Engineer: The target is dihydrofolate synthase from Euryarchaeota: MTSPSVVLLGMSRKADLKATLEPVVSAFSEGDRFPRVVLTEPKSGRNPAVSVDELSEVMRSMGVRQPTTIEKAPERAFEMAGGLAREIDAELLVIGSVYLVGDLLEYVVERNGLELWDELMAH

The starting binder is a nanobody: QVQLQESGGGLVQAGGSLRLSCAASGSISSIKLIGWYRQAPGKEREQVAGILGRRILIYADSVKGRFTISRDNDTVYLQMNSLKPEDTAVYYCAAYTDLRGYLSGDANYWGQGTQVTVSS

A model of the two together, with the target as the first chain:
């Protein structure tokens, strides 16, 4: 039995964004509860992130009809996605560039994200 | 002091599956993140998946939908499905007690690596 999921997604610029996202979108469409998706823009990388508008458009073009929340700032996106995960007792899936993960870990270590971290890890 | 021991590598045909295990022992209470990395010949080592604590699952975009990370007590698993020849690499388990090293790939502890070879 699959636990519900919240997905935090942010990507570095790719030549074929649709091809990169297709496995992710397909996984969300098959057999599981549809996840809540939060889109963000990693800020740690050398190249600009894929904009949340472009991500949203590509996902919509691939058939994603469910709510997609947009929050450009990774730390606020983490607060939103983590809060949703706690609210529905879901796993938080962080998908995308390594720079997104770096932004999150910096937030967790340096800021009040530690409280949210503790809540998500307590179970 | 933490010890990490990988197992589960081997030779598999394209389309097949393998499950890697990373058993952590020693002073493991300080571990905040355990991750899987891979390095193919001539390529940079790359992050594949990680588990932060128990419930935050991290995936590289190239493997999501095919690979699943999970944890049972002190053992972290990487289930690899629909394997492709390009997944051929040495897979390393890594543990972080200091998350500041994550972006630079400076894990505090590394396993010895396990070879995964996917043939056509």
């Amino acid at each position: 039995m699959t636990s519900p999921s919240v997905v935090l997604l942010g990507m570095s610029r790719k030549a074929d964004l649709k091809a990169t996202l297709e496995p992710v979108v397909s996984a969300f469409s098959e057999g599981d509860r549809f996840p809540r998706v939060v889109l963000t823009e990693p800020k740690s990388g050398r190249n600009p992130a894929v904009s949340v508008d472009e991500l949203s458009e590509v996902m919509r073009s691939m058939g994603v009809r469910q709510p997609t929340t947009i929050e450009k700032a990774p730390e606020r996106a983490f607060e939103m996605a983590g809060g949703l995960a706690r609210e529905i007792d879901a796993e938080l899936l962080v998908i995308g560039s390594v720079y997104l993960v770096g932004d999150l870990l910096e937030y967790v270590v340096e800021r009040n994200g530690l409280e949210l971290w503790d809540e998500l890890m307590a179970h | 002091q933490v010890q990490l021991q990988e197992s589960g590598g081997g030779l598999v045909q394209a389309g097949g599956s393998l499950r890697l295990s990373c058993a952590a022992s020693g002073s493991i209470s300080s571990i905040k993140l355990i991750g899987w990395y891979r390095q193919a010949p001539g390529k940079e080592r790359e992050q594949v998946a990680g588990i932060l604590g128990r419930r935050i699952l991290i995936y590289a975009d190239s493997v999501k939908g095919r690979f699943t990370i999970s944890r049972d007590n002190d053992t972290v698993y990487l289930q690899m499905n629909s394997l492709k020849p390009e997944d051929t690499a040495v897979y390393y388990c890594a543990a972080y007690t200091d998350l500041r090293g994550y972006l630079s790939g400076d894990a505090n502890y590394w396993g010895q690596g396990t070879q995964v070879t996917v043939s056509s």

How does it sit?

Analyst: Numbering sequentially along each chain, its CDR2 residues Arg55, Leu57 and Tyr59 form backbone hydrogen bonds with a target strand at Leu92 and Val94. In CDR3, Leu99, Tyr102 and Leu103 cover the target helix around Val101 and Leu105. All structures and outcomes here are computed predictions, untested by experiment.

Engineer: With that design as our first reference, what does the binder replacement p.Ile58Thr do to the strength of the complex?

Analyst: It is predicted to weaken it. Ile58 rests against target Val101, while the threonine candidate cannot be placed reliably. A smaller, polar side chain probably suits that greasy spot poorly.

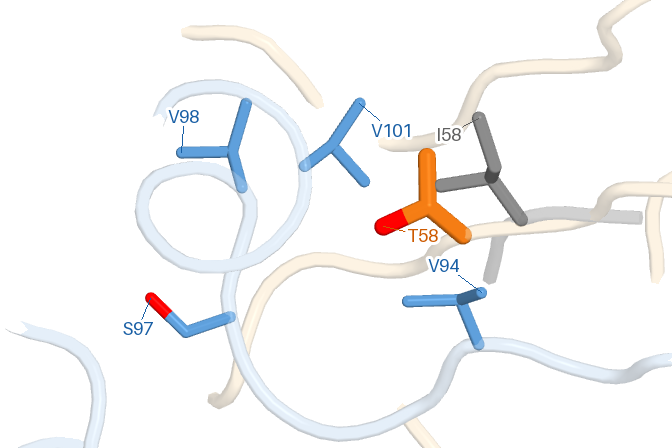
Binder p.Ile58Thr near target Val94, Val98 and Val101, with the old side chain gray, the new orange and target residues blue. In every panel, a dashed line is a polar contact in that particular model; the text goes by what most predictions agree on, which may be fewer bonds.

Engineer: Does p.Tyr102Trp show enhanced predicted affinity over the reference?

Analyst: Yes, enhanced in the model, and it becomes the reference. Both rings contact target Val101 and Leu105, but the larger indole may cover them better. Binder Leu33 also reaches target Leu105, while binder Leu52 leaves target Trp117.

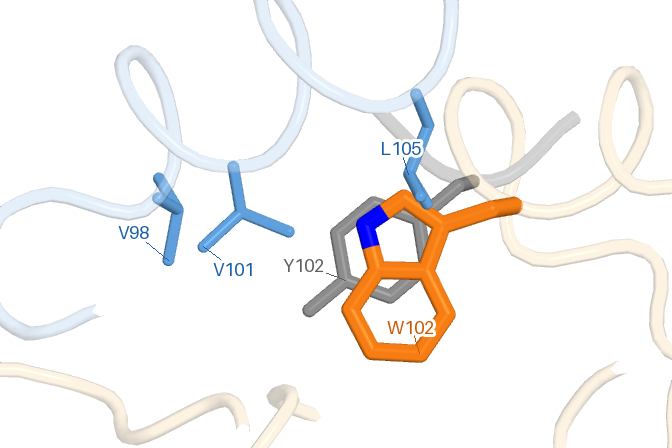
Binder p.Tyr102Trp beside target Val98, Val101 and Leu105.

Engineer: What consequence does p.Leu57Pro have?

Analyst: Predicted binding becomes much weaker. The backbone of Leu57 pairs with target Leu92 and Val94, and with proline no dependable pose emerges. Proline lacks an amide hydrogen, which likely disrupts that pairing.

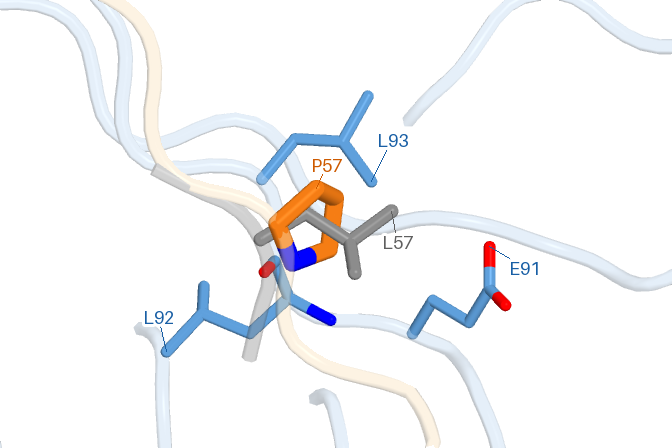
Binder p.Leu57Pro laid onto the earlier pose, with target Glu91, Leu92 and Leu93.

Engineer: Predict the effect of p.Ile56Pro on complex formation.

Analyst: It is predicted to be strongly disfavoured. Ile56 nestles among target Leu92, Trp117 and Leu120, whereas this candidate's placement is uncertain. Proline may both sacrifice that packing and distort the binder's strand.

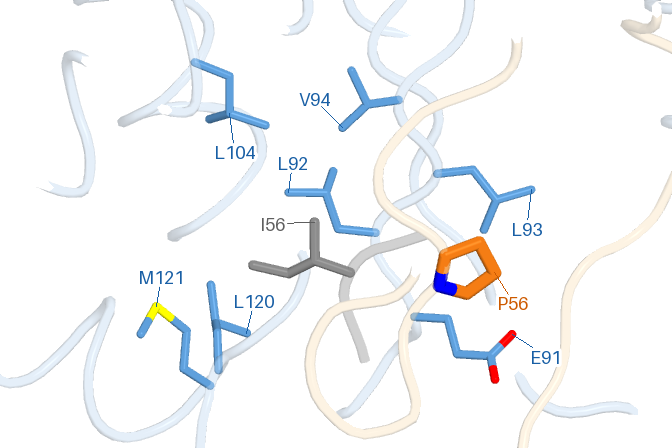
Binder p.Ile56Pro laid onto the earlier pose, with target Leu92, Val94 and Leu120.

Engineer: What would you expect p.Gly53Tyr and p.Ile58Met together to do to binding?

Analyst: I would expect them to weaken it greatly. Gly53 only grazes target Met121, while tyrosine contacts both it and target Trp117; methionine keeps isoleucine's contact with target Val101. Elsewhere, binder Leu52, Arg54 and Asp61 lose target Met121, His123 and Lys14, respectively. Neither replacement can be blamed alone.

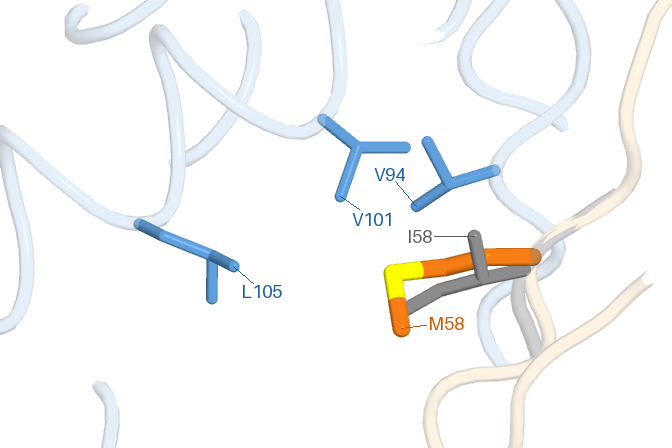
Binder p.Ile58Met beside target Val94, Val101 and Leu105.

Engineer: Would p.Ile56Leu be expected to bind less well than the reference?

Analyst: Yes, far less well, by prediction. Isoleucine's fit against target Leu92, Trp117 and Leu120 gives way to an unreliable pose. Leucine is similarly greasy, so shape, perhaps branching next to the backbone, seems to matter here.

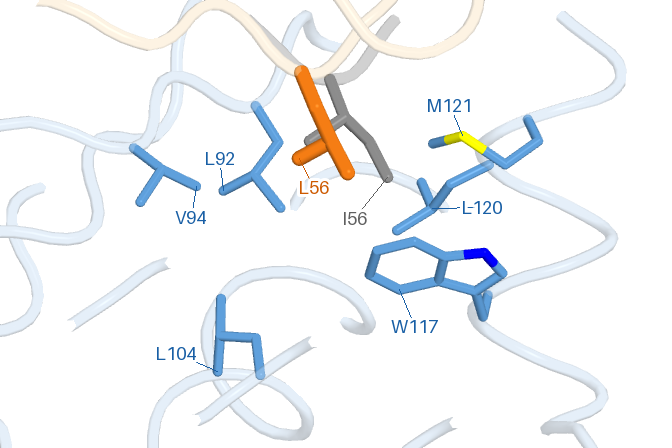
Binder p.Ile56Leu among target Leu92, Trp117 and Leu120.

Engineer: What does p.Arg55Trp do to the complex?

Analyst: It weakens it sharply in the model. Arg55 forms a salt bridge with target Asp89, bonds to target Leu92 through its backbone and touches target Leu120. The tryptophan candidate has no trustworthy placement, possibly because a bulky, neutral ring fits badly there.

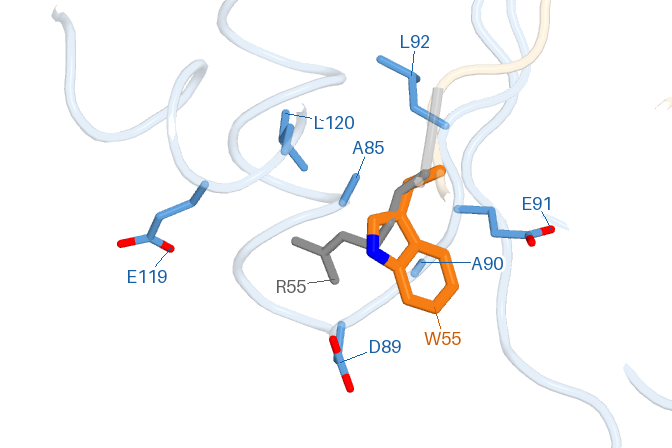
Binder p.Arg55Trp laid onto the earlier pose, with target Asp89, Leu92 and Leu120.

Engineer: Does p.Tyr59Val enhance predicted affinity?

Analyst: Yes, predicted affinity rises, and this becomes the reference. Valine keeps tyrosine's contact with target Leu93 and backbone bond to target Val94, and its preference for strands may help. Binder Leu57 and Leu103 also gain target Glu91 and Glu106, respectively.

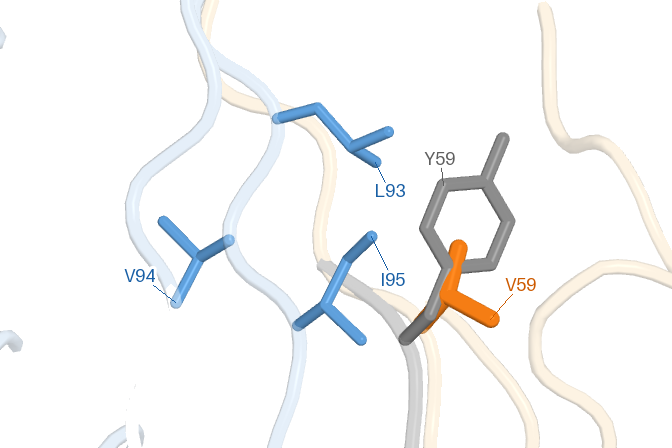
Binder p.Tyr59Val along target Leu93, Val94 and Ile95.

Engineer: What follows from p.Leu57Tyr?

Analyst: Computed binding becomes much weaker. Tyrosine retains leucine's backbone pairing and its packing against target Glu91 and Leu93, even adding a hydrogen bond to that glutamate. However, binder Ile56, Val59 and Leu103 lose target Leu120, Leu93 and Glu106, respectively, which may outweigh that bond and some new CDR3 contacts.

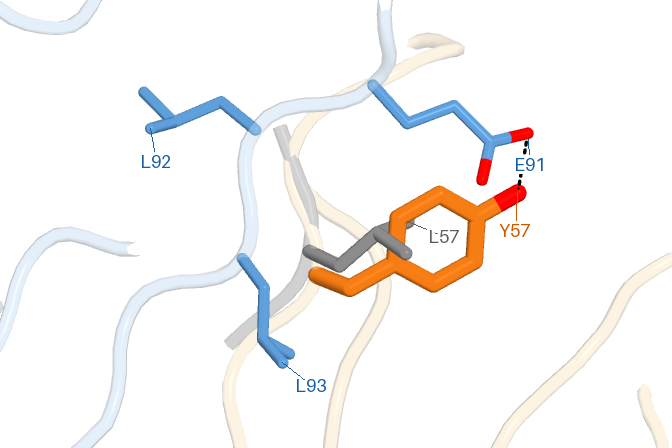
Binder p.Leu57Tyr beside target Glu91, Leu92 and Leu93.

Engineer: What is the prediction for p.Arg55Val?

Analyst: Complex formation is predicted to be favoured, giving a new reference with a shifted pose. Position 55 gives up target Asp89 and now lies against target Leu92 and Trp117, while binder Arg54 takes over the salt bridge. Binder Ile56 leaves target Trp117 and Leu120 to pair with the target strand, as binder Leu57 does in the earlier pose. CDR2 appears to slide by one residue, changing each position's job.

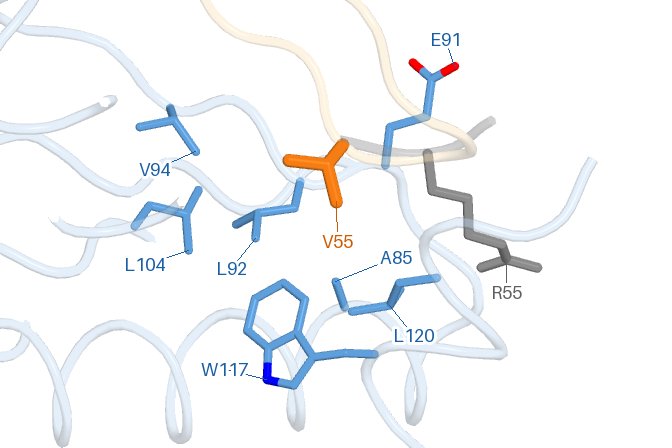
Binder p.Arg55Val among target Leu92, Trp117 and Leu120.

Engineer: What would you expect from p.Leu57Met, if anything?

Analyst: I would expect weaker binding. Leu57 now contacts target Val94 and Val101, and methionine keeps only the latter, suggesting a poorer fit for the flexible chain. Binder Arg54 also loses hydrogen bonds to the target backbone at Asp89 and Ala90.

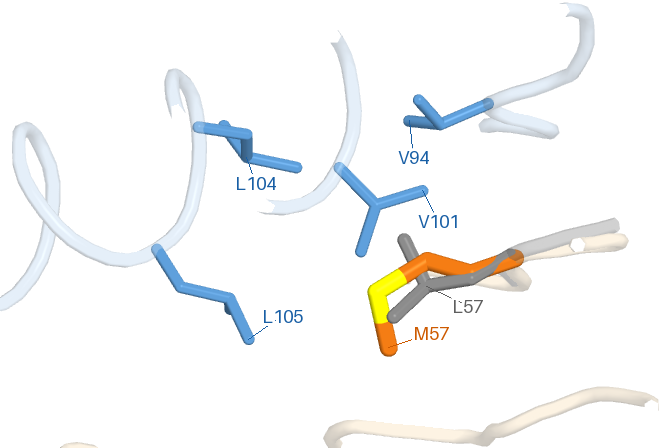
Binder p.Leu57Met near target Val94 and Val101.

Engineer: Would p.Ile56Thr with p.Leu57Tyr be predicted to bind less well than the reference?

Analyst: No, it is predicted to bind better, and both replacements carry forward. Threonine drops isoleucine's packing against target Glu91 and Leu93 but preserves the backbone pairing. Tyrosine, like leucine, spans target Val94 and Val101. These surroundings differ from those of the earlier tyrosine candidate, which may explain the contrast, though neither replacement can take sole credit.

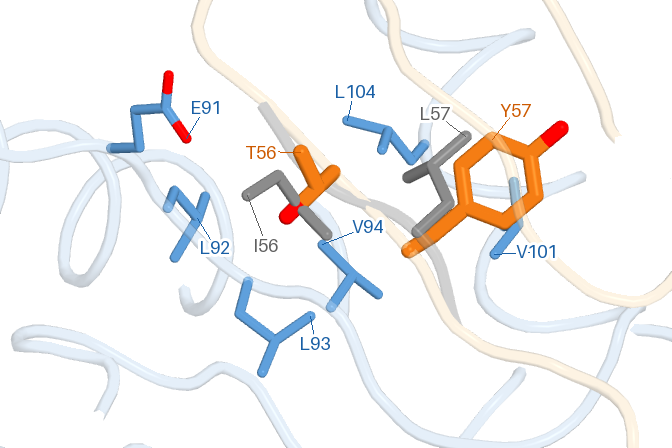
Binder p.Ile56Thr and p.Leu57Tyr with target Leu92, Leu93, Val94 and Val101.

Engineer: Does p.Trp102Val show enhanced modelled affinity?

Analyst: No, modelled affinity is diminished. Tryptophan covers target Val98, Val101, Gly102 and Leu105, while valine reaches only the last. Binder Leu103 gains helix contacts, apparently too little to compensate.

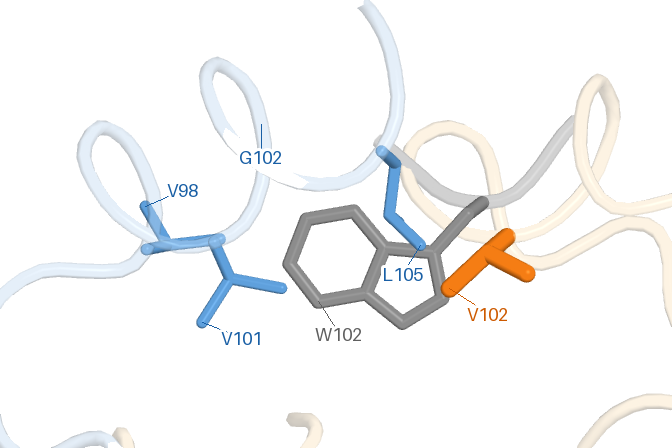
Binder p.Trp102Val facing target Val98, Val101, Gly102 and Leu105.

Engineer: What consequence does p.Val55Arg have?

Analyst: Predicted binding becomes far weaker. Val55 sits against target Leu92 and Trp117, and restoring arginine leaves the pose unresolved. In the shifted arrangement, a charge here would probably face hydrophobic surroundings, with binder Arg54 already serving target Asp89.

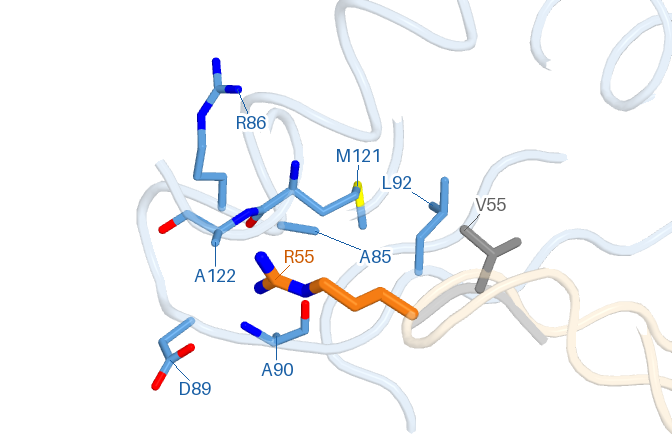
Binder p.Val55Arg laid onto the earlier pose, with target Ala85, Asp89 and Leu92.

Engineer: Predict how p.Arg54Val affects complex formation.

Analyst: It is predicted to be heavily disfavoured. Valine keeps the backbone bond to target Leu92 and adds packing and a backbone bond with target Leu120. It forfeits arginine's salt bridge to target Asp89 and hydrogen bonds to that loop's backbone, which likely matter more.

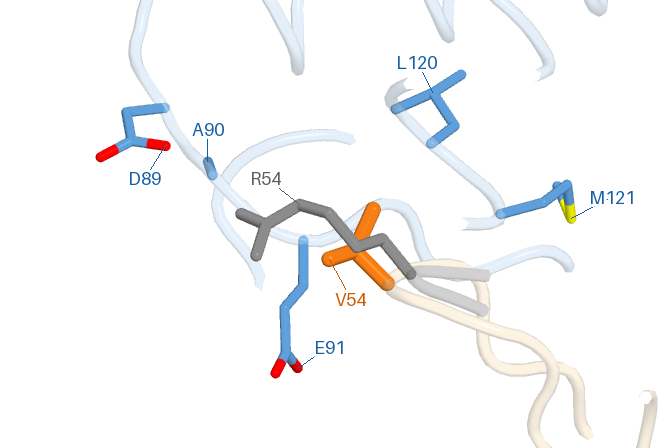
Binder p.Arg54Val near target Asp89, Ala90 and Leu120.

Engineer: What would you expect p.Trp102Leu to do to binding?

Analyst: Weaken it, according to the prediction. Of tryptophan's helix contacts, leucine retains only target Leu105, which binder Leu33 no longer touches. As with valine, an aliphatic side chain seems unable to replace the broad ring.

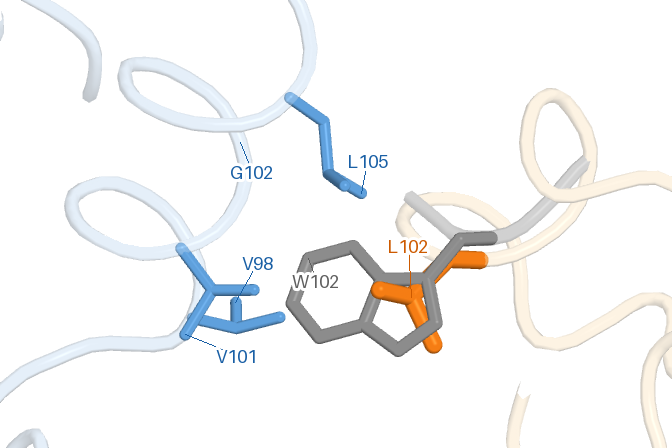
Binder p.Trp102Leu facing target Val98, Val101, Gly102 and Leu105.

Engineer: Would p.Leu52Met bind less well in the model?

Analyst: No, it is modelled to bind better and becomes the reference. Leucine merely brushes target Leu105, whereas methionine settles against it and target Met121, plausibly through its longer reach. Binder Ile58 also gains target Ile95, and binder Arg100 bonds to the backbone of target Val109, though binder Leu33 loses target Leu105.

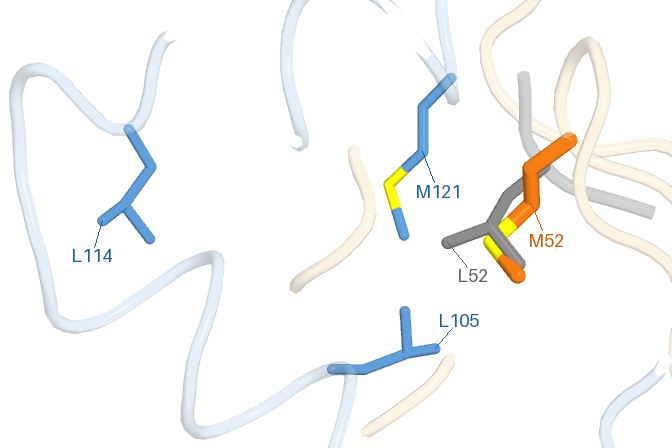
Binder p.Leu52Met among target Leu105, Leu114 and Met121.

Engineer: What does p.Leu103Ile do to the strength of the complex?

Analyst: Nothing notable is predicted, so the reference keeps leucine. Both side chains contact target Leu105 and Glu106, and isoleucine trades target Gly102 for Val109, apparently an even exchange.

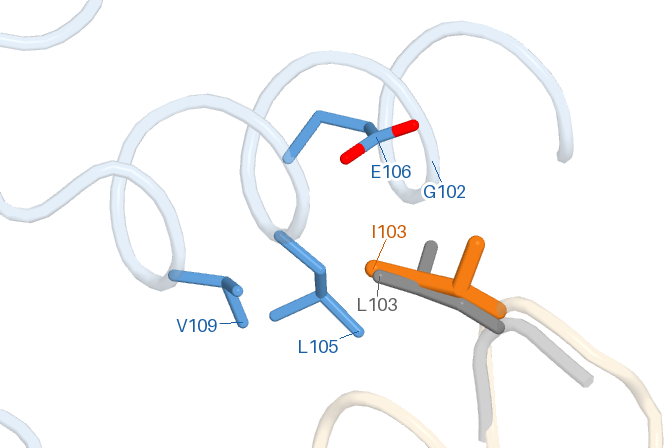
Binder p.Leu103Ile beside target Gly102, Leu105, Glu106 and Val109.

Engineer: Which design is best overall?

Analyst: The one combining p.Leu52Met, p.Arg55Val, p.Ile56Thr, p.Leu57Tyr, p.Tyr59Val and p.Tyr102Trp. It is predicted to bind far better than the start, with a confidently modelled interface.

Its sequence is: QVQLQESGGGLVQAGGSLRLSCAASGSISSIKLIGWYRQAPGKEREQVAGIMGRVTYIVADSVKGRFTISRDNDTVYLQMNSLKPEDTAVYYCAAYTDLRGWLSGDANYWGQGTQVTVSS

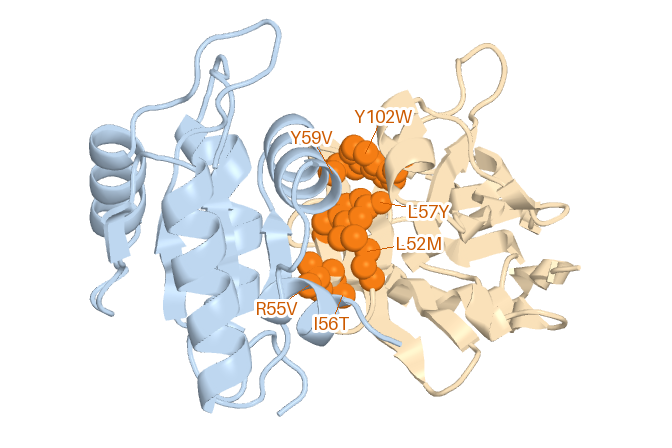
The whole final complex, with the target pale blue, the binder pale orange and side chains that differ from the start as orange spheres.

Engineer: What does this target want from a binder?

Analyst: The predictions favour a CDR2 strand paired with target Leu92 and Val94, here through the backbones of binder Arg54, Thr56 and Ile58. They favour arginine at 54 for target Asp89, a compact hydrophobic residue at 55 against target Trp117 and Leu120, and valine at 59. Tyrosine at 57, accompanied by threonine at 56, suits target Val94 and Val101. Over the target helix they favour a broad aromatic at 102 and methionine's reach at 52, while 103 accepts leucine or isoleucine.

They argue against proline in the pairing strand, smaller aliphatic residues at 102 and, in the final arrangement, valine at 54, arginine at 55 or methionine at 57. These preferences appear to depend on how the strands align, so when the pose shifts, check what each position faces before choosing its side chain.